An asparagine in a short helix marked the binding site on the target, a cupin domain-containing protein from Halomonadaceae. It was linked by backbone hydrogen bonds to both CDR1 and CDR3 of the starting nanobody. All structures and binding effects described here were inferred by computation, not observed.

Target sequence: MISLKLKQAYSDLESICSVANMGAEVLEGDPQASSRMLEGNIGDPLSCGIFGCTGGKYRVVYTFSEHATVVEGTVILTNESTGESMEYHEGDSWFVKQGTPVIWDVKSDTFIKHFGAATQP

Starting nanobody: QVQLVESGGGLVQPGGSLRLSCAASGFTLVPFTVGWYRQAPGKQRELVARFFVFAPIEYADSVKGRFTISGDNAKNTVYLQMNSLKPEDTAVYYCNAEGYSRRRPGTIEDYWGQGTQVTVSS

Folding the sequences together gives this model.
């Protein structure tokens, strides 16, 4: 069992530098990503971890399905397939299917989520 | 000074194993997509495996199930474990790191090692 707590500081994330390094298209600013995998790796059938980034806006196509909960900060997610947007704050969660094109609009200086991911062929 | 250094190549019999290492100095590998490429005599360089900490690992079809790429962040090193080696795997193996970093903001960086020879023959 892996604990994912809202009131825990996640200060030891590894820097990924620009979100462009994870295949995102930067739209505004220069958002910097960081992460720590807690179980498995991205691309495994099941994995989970912590993701952080700084303020800015970027576009990404999900290569995995994800359930995520906001630990810190505020983000607006836009599903580009449907045009629907929603704002998420600490304690809010979403589910996104593998293959979904999403715009991430990080409104806070820092943003942190914990997530579970599933990847299917 | 920025460089990638491959090691672990050598002569091995068919069915044997080797582990290649790619150590970076002068920069941190973690933000980069790190790839192993190989070039046999008279052939074009081809992708073998590509690793990024936040993406699915990519393998060439010819090595799937036999080769495994992995990283050790504490040693700033990426490995290629090569099992069940075949004569067709004979090549010079190169390490590549590509991505953005703090060294040159806004510029994609692309680093190559000098290569290490792998020879599979009886």
């Amino acid at each position: 069992m892996i604990s994912l707590k809202l009131k825990q500081a996640y200060s030891d994330l590894e820097s990924i530098c620009s979100v462009a390094n994870m295949g995102a298209e930067v739209l505004e600013g220069d958002p910097q990503a960081s992460s720590r995998m807690l179980e498995g790796n991205i691309g495994d059938p099941l994995s989970c971890g912590i993701f952080g980034c700084t303020g800015g806006k970027y576009r990404v196509v999900y290569t995995f399905s994800e359930h995520a909960t906001v630990v810190e900060g505020t983000v607006i997610l836009t599903n580009e397939s449907t045009g629907e947007s929603m704002e998420y704050h600490e304690g809010d969660s979403w589910f996104v299917k593998q293959g979904t094109p999403v715009i991430w609009d990080v409104k806070s200086d820092t943003f942190i989520k914990h997530f579970g991911a599933a990847t299917q062929p | 000074q920025v460089q990638l250094v491959e090691s672990g190549g050598g002569l091995v019999q068919p069915g044997g194993s080797l582990r290649l290492s790619c150590a970076a100095s002068g920069f941190t590998l973690v933000p980069f997509t790190v790839g192993w490429y190989r070039q046999a005599p008279g052939k074009q360089r081809e992708l073998v495996a590509r690793f990024f900490v936040f993406a699915p690992i990519e393998y060439a079809d010819s090595v799937k199930g036999r080769f495994t790429i992995s990283g050790d962040n504490a040693k700033n090193t990426v490995y290629l474990q090569m099992n069940s080696l075949k004569p067709e795997d004979t090549a010079v193996y190169y390490c590549n790191a590509e991505g953005y970093s703090r060294r040159r903001p806004g510029t994609i960086e692309d680093y190559w090692g000098q290569g290490t020879q792998v020879t599979v023959s009886s």

Numbering runs sequentially along each chain, without an antibody scheme. In the binder's CDR1, V30 lay against target E14 and P31 against target I16 and C17. In CDR2, F52, V53, F54 and P56 covered a largely hydrophobic surface that included target I16, M22, I42 and F51. In CDR3, Y100 rested on target S18, A20 and N21, the asparagine bonded to both P31 and Y100. Each variant of the binder was compared with its parent sequence, the best design up to that point.

With Y100F, the binder was expected to bind far less tightly. The change removed only a hydroxyl from the residue facing target S18, A20 and N21, yet no reliable bound structure emerged, so contacts could not explain the loss.

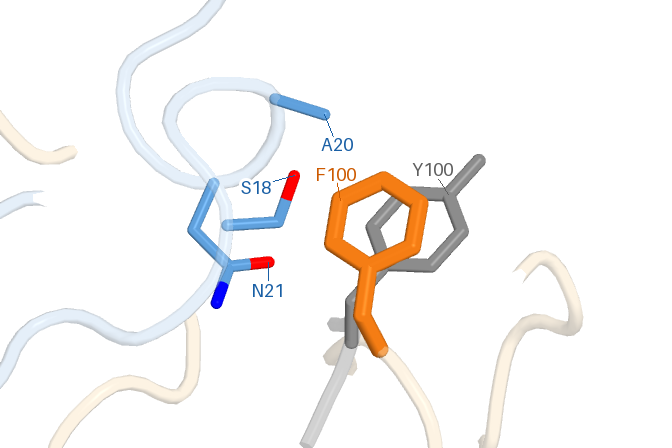
Y100F laid onto the earlier design's pose beside target S18, A20 and N21, with the old side chain gray, the new one orange and target residues blue. Each close-up shows one of several predicted models, with close polar atoms joined by dashes; the text goes by what most predictions agree on, which may be fewer bonds.

The S101G variant was predicted to associate more readily than the parent sequence. Serine and glycine alike only grazed target C17, but the neighboring binder residue, R102, gained a hydrogen bond to target S15. Glycine's backbone freedom may have let CDR3 bring the arginine within reach. The change was kept.

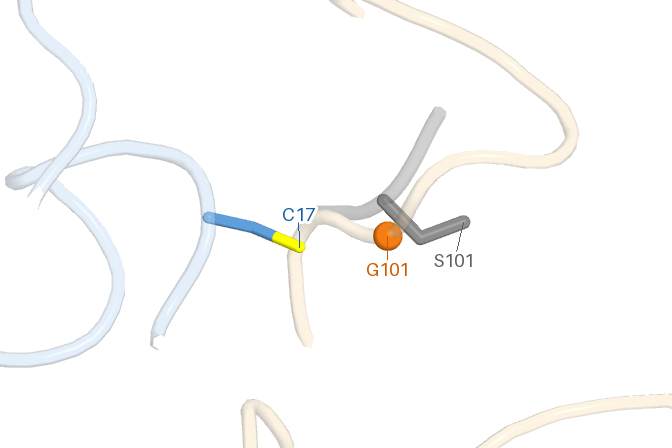
S101G beside target C17.

Computed binding strength for P31I was far lower than for the parent sequence. Proline had sat against target I16 and C17, whereas the isoleucine variant could not be placed with confidence. The proline ring restricts the backbone and may have held CDR1 in a suitable shape.

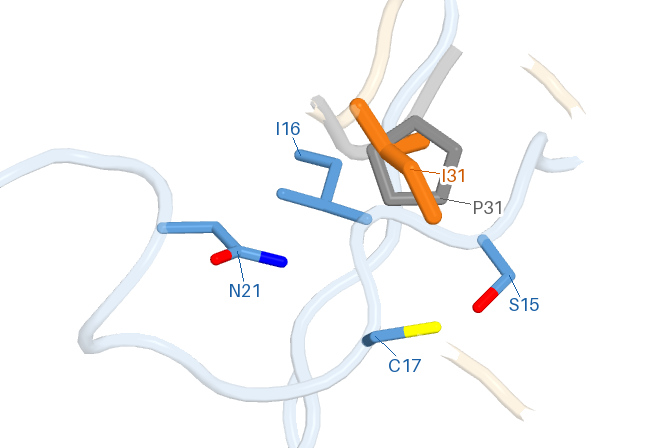
P31I with target S15, I16, C17 and N21.

Y100F, now in the presence of G101, was again predicted to reduce binding sharply. Once more, no dependable arrangement replaced the tyrosine's contacts with target S18, A20 and N21, so the adjacent glycine offered no rescue.

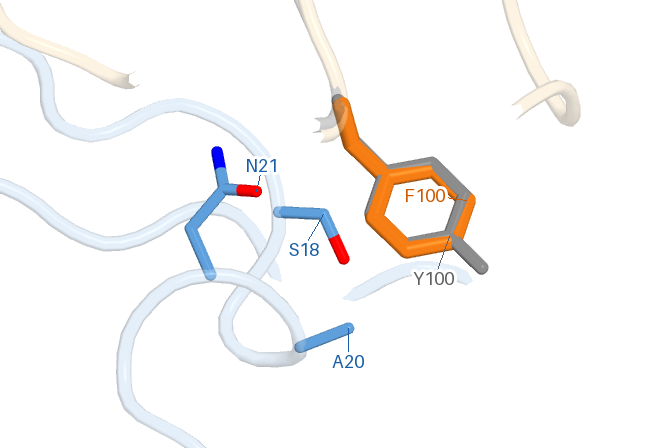
Y100F laid onto the earlier design's pose, with target S18, A20 and N21.

With Y100N, the binder was expected to bind much less tightly. Asparagine offered a polar group on a far shorter side chain, and the binding mode became uncertain. Polarity alone was apparently no more sufficient here than an aromatic ring alone.

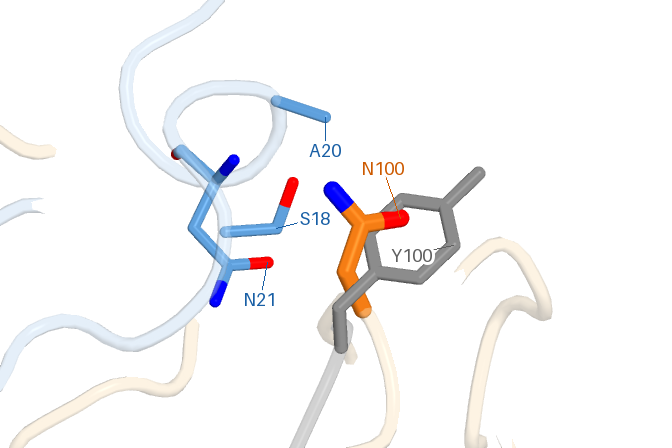
Y100N superposed on the earlier design's pose, near target S18, A20 and N21.

The F54L variant was predicted to associate more readily than the parent sequence. This CDR2 phenylalanine had contacted target I16, S35, I42, F51 and F115; leucine gave up I42 and F115 but added M22. Binder V53 also reached target M22, while binder F52 lost its contacts with target I16, N21 and M22. A smaller, branched side chain may have let the loop settle better on the hydrophobic surface. L54 joined G101 in the parent sequence.

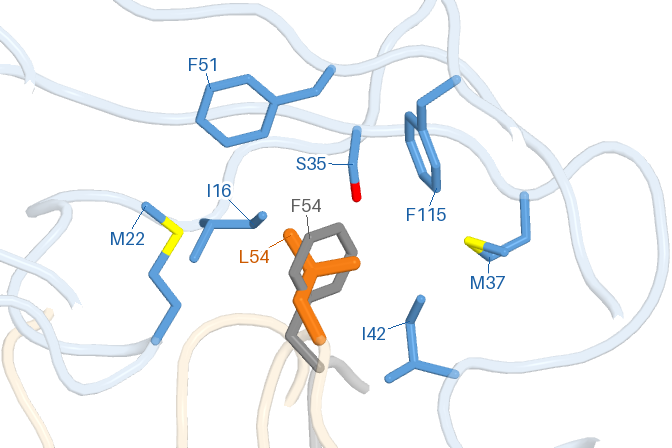
F54L among target I16, M22, S35, M37, I42, F51 and F115.

Modelled binding strength for R102Y fell far below that of the parent sequence. In CDR3, tyrosine kept a hydrogen bond to target S15 and added contact with C17, although binder V53 lost target M22. These small shifts hardly explained the result; arginine's charge or flexible reach may have mattered.

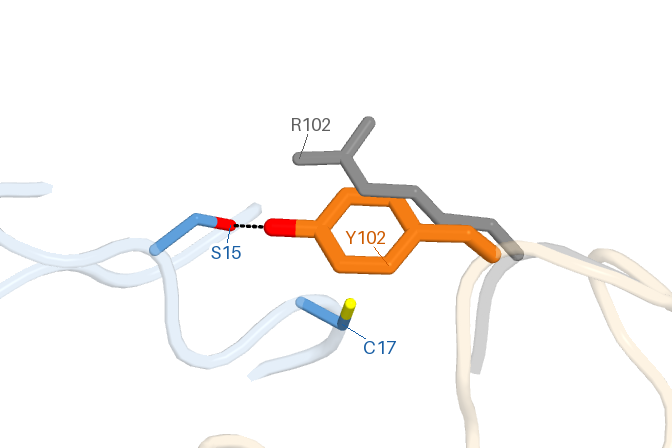
R102Y with target S15 and C17.

A55V was predicted to leave binding about the same. The CDR2 alanine had merely brushed target I42 and T63. Valine reached target M22 as binder V53 lost it, suggesting an even exchange, and alanine was retained.

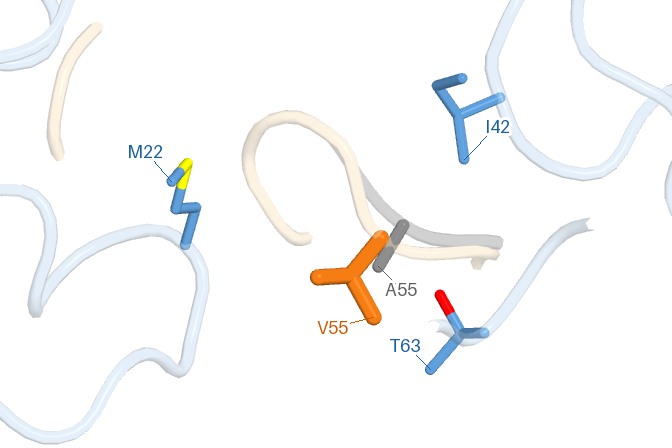
A55V near target M22, I42 and T63.

With Y100E, the binder was expected to bind less tightly. Glutamate preserved the backbone hydrogen bond to target N21 and touched C17 and S18, but no longer nestled against A20 and N21. Its negative charge lay near target D30, a probable repulsion. Binder V53 also lost target M22, and binder R102 its bond to target S15.

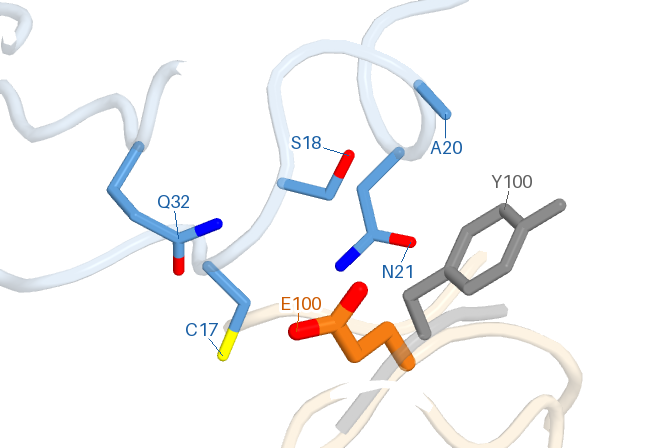
Y100E with target C17, S18, A20, N21 and Q32.

The V53Y variant was predicted to associate less readily than the parent sequence. Valine had bridged target I16 and M22 from CDR2, whereas tyrosine touched only I16. The larger side chain probably fitted this space less well.

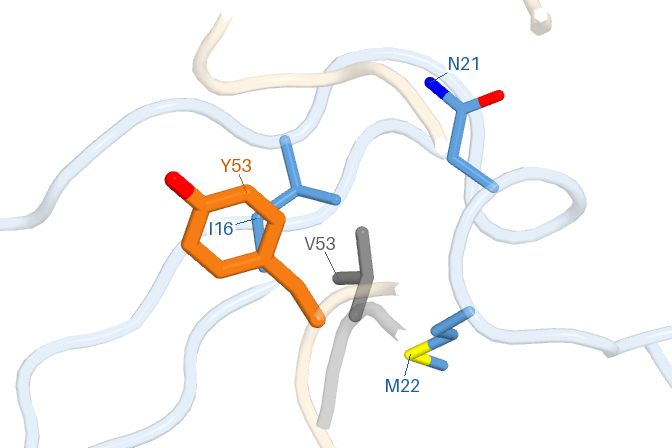
V53Y beside target I16, N21 and M22.

Computed binding strength for P31I, this time alongside L54, was far lower than for the parent sequence. Isoleucine reproduced proline's contacts with target I16 and C17 and its backbone hydrogen bond to N21. Elsewhere, binder V30 lost target E14, and packing against target N21 passed from binder Y100 to V53. These scattered effects were consistent with a role for proline in positioning the loops.

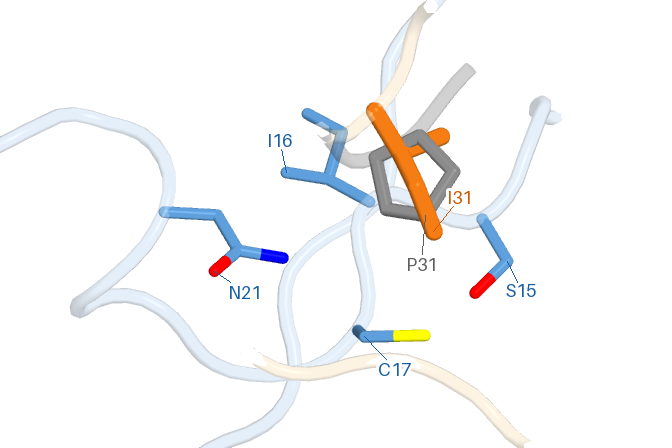
P31I beside target S15, I16, C17 and N21.

A55W was predicted to reduce binding. Tryptophan lay against target M22 and T63, where alanine had offered little, but binder V53 again lost M22. Since valine had made a similar trade without penalty, the indole's bulk was a plausible cause.

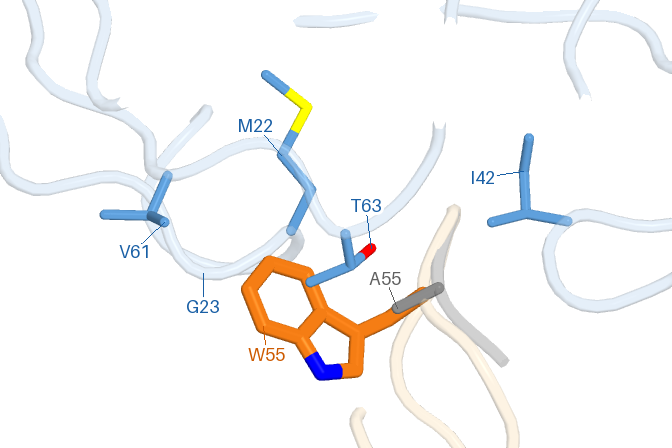
A55W among target M22, G23, I42, V61 and T63.

With Y100Q, the binder was expected to bind less tightly. Glutamine retained contact with target S18 and the backbone hydrogen bond to N21, but shed the packing against A20 and N21, and binder R102 lost its bond to target S15. Because this neutral analogue also fell short, charge was unlikely to have been glutamate's only problem. Both were less damaging than phenylalanine or asparagine, albeit in a different parent sequence, perhaps because they shared tyrosine's distant polar tip.

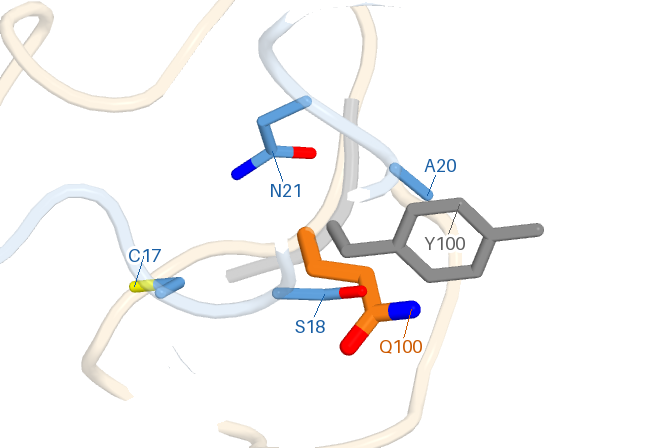
Y100Q with target C17, S18, A20 and N21.

The P31K variant was predicted to associate far less readily than the parent sequence, and it yielded no trustworthy bound structure. A flexible, charged chain had replaced the compact ring facing target I16 and C17. As with isoleucine, the loss of backbone restraint may have been responsible.

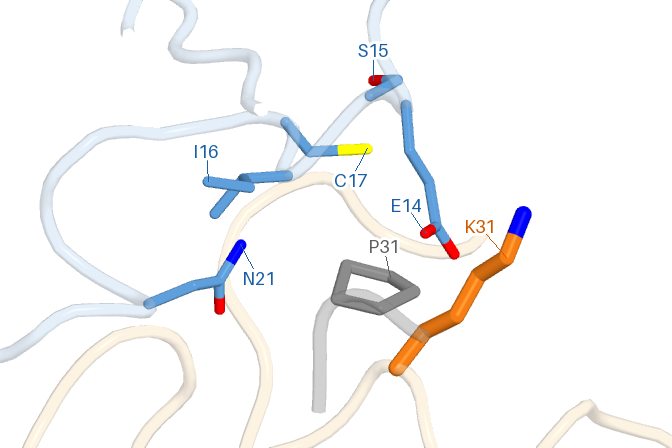
P31K near target E14, S15, I16, C17 and N21.

Modelled binding strength for R102V was much lower than for the parent sequence. Valine touched target C17, but its side chain could not hydrogen-bond to S15. Binder V30 lost target E14, binder P31 its backbone bond to target N21, and binder Y100 its contact with target S18, suggesting that arginine helped seat both CDR1 and CDR3.

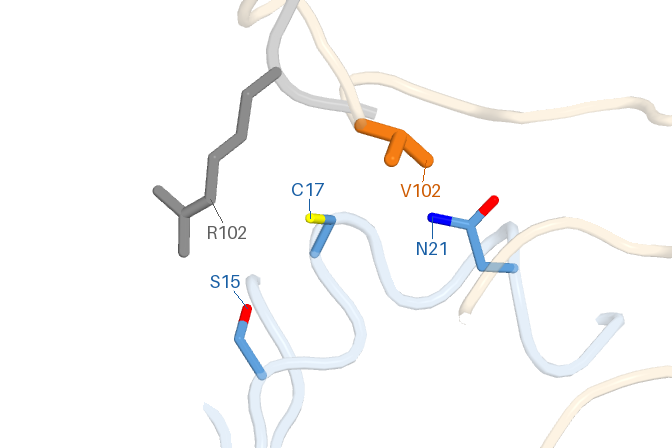
R102V with target S15, C17 and N21.

V53I was predicted to weaken binding. Isoleucine kept valine's contacts with target I16 and M22 and added N21, so the contacts did not account for the decline. Together with V53Y, it suggested limited room at this position.

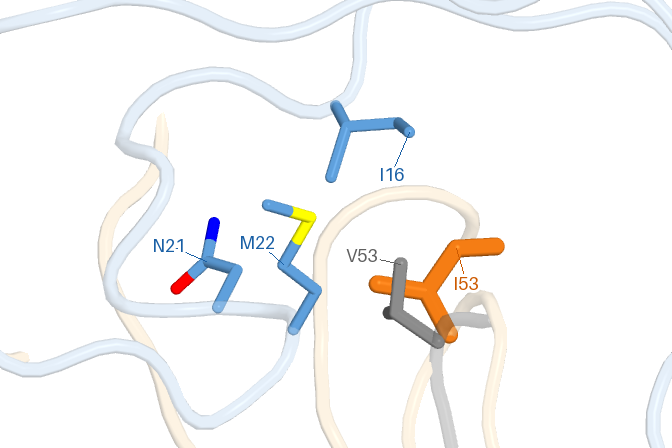
V53I beside target I16, N21 and M22.

With F52M, the binder was expected to bind more tightly. Since F54L, this CDR2 phenylalanine had lacked any persistent contact with the target. Methionine reached target M22 and G23, perhaps because its flexible chain could follow a surface that the rigid ring could not. Binder V53 gained packing against target N21, while binder Y100 lost that packing but kept its backbone hydrogen bond. The change was kept.

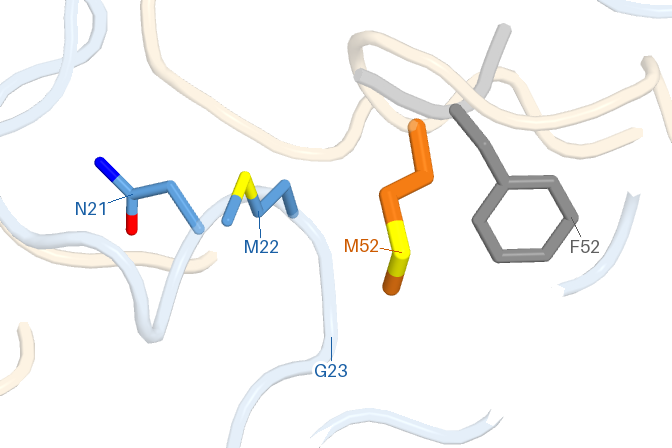
F52M with target N21, M22 and G23.

The best design overall combined S101G, F54L and F52M. Its interface was modelled with confidence, and it was predicted to bind far more tightly than the starting nanobody.

Final nanobody: QVQLVESGGGLVQPGGSLRLSCAASGFTLVPFTVGWYRQAPGKQRELVARFMVLAPIEYADSVKGRFTISGDNAKNTVYLQMNSLKPEDTAVYYCNAEGYGRRRPGTIEDYWGQGTQVTVSS

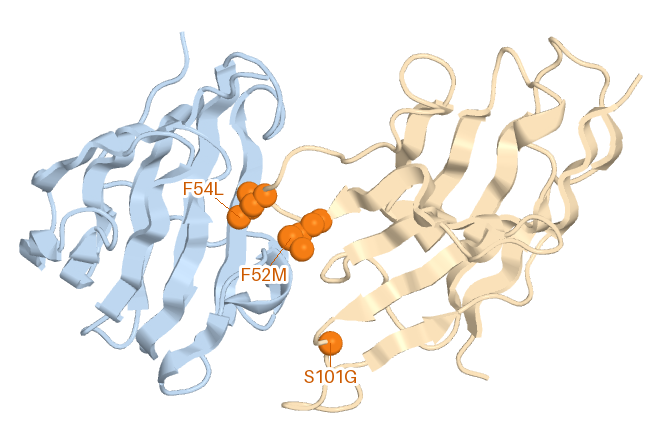
The whole final complex, with the target pale blue, the binder pale orange and the side chains that differ from the start as orange spheres.

Against this target, the predictions favored nonaromatic, hydrophobic side chains in CDR2: methionine at 52 for target M22 and G23, compact valine at 53 for target I16, N21 and M22, and leucine at 54 for target I16, M22, S35 and F51. Position 55 accepted alanine or valine. Along target S15 to N21, they favored the binder's rigid P31, Y100 with both ring and hydroxyl, and glycine at 101 beside an R102 bonded to target S15. Binder V30 and P56 also contacted the target but were never varied. The predictions argued against replacing P31, Y100 or R102, enlarging V53, or putting tryptophan at 55, even where the new side chain appeared to add contact.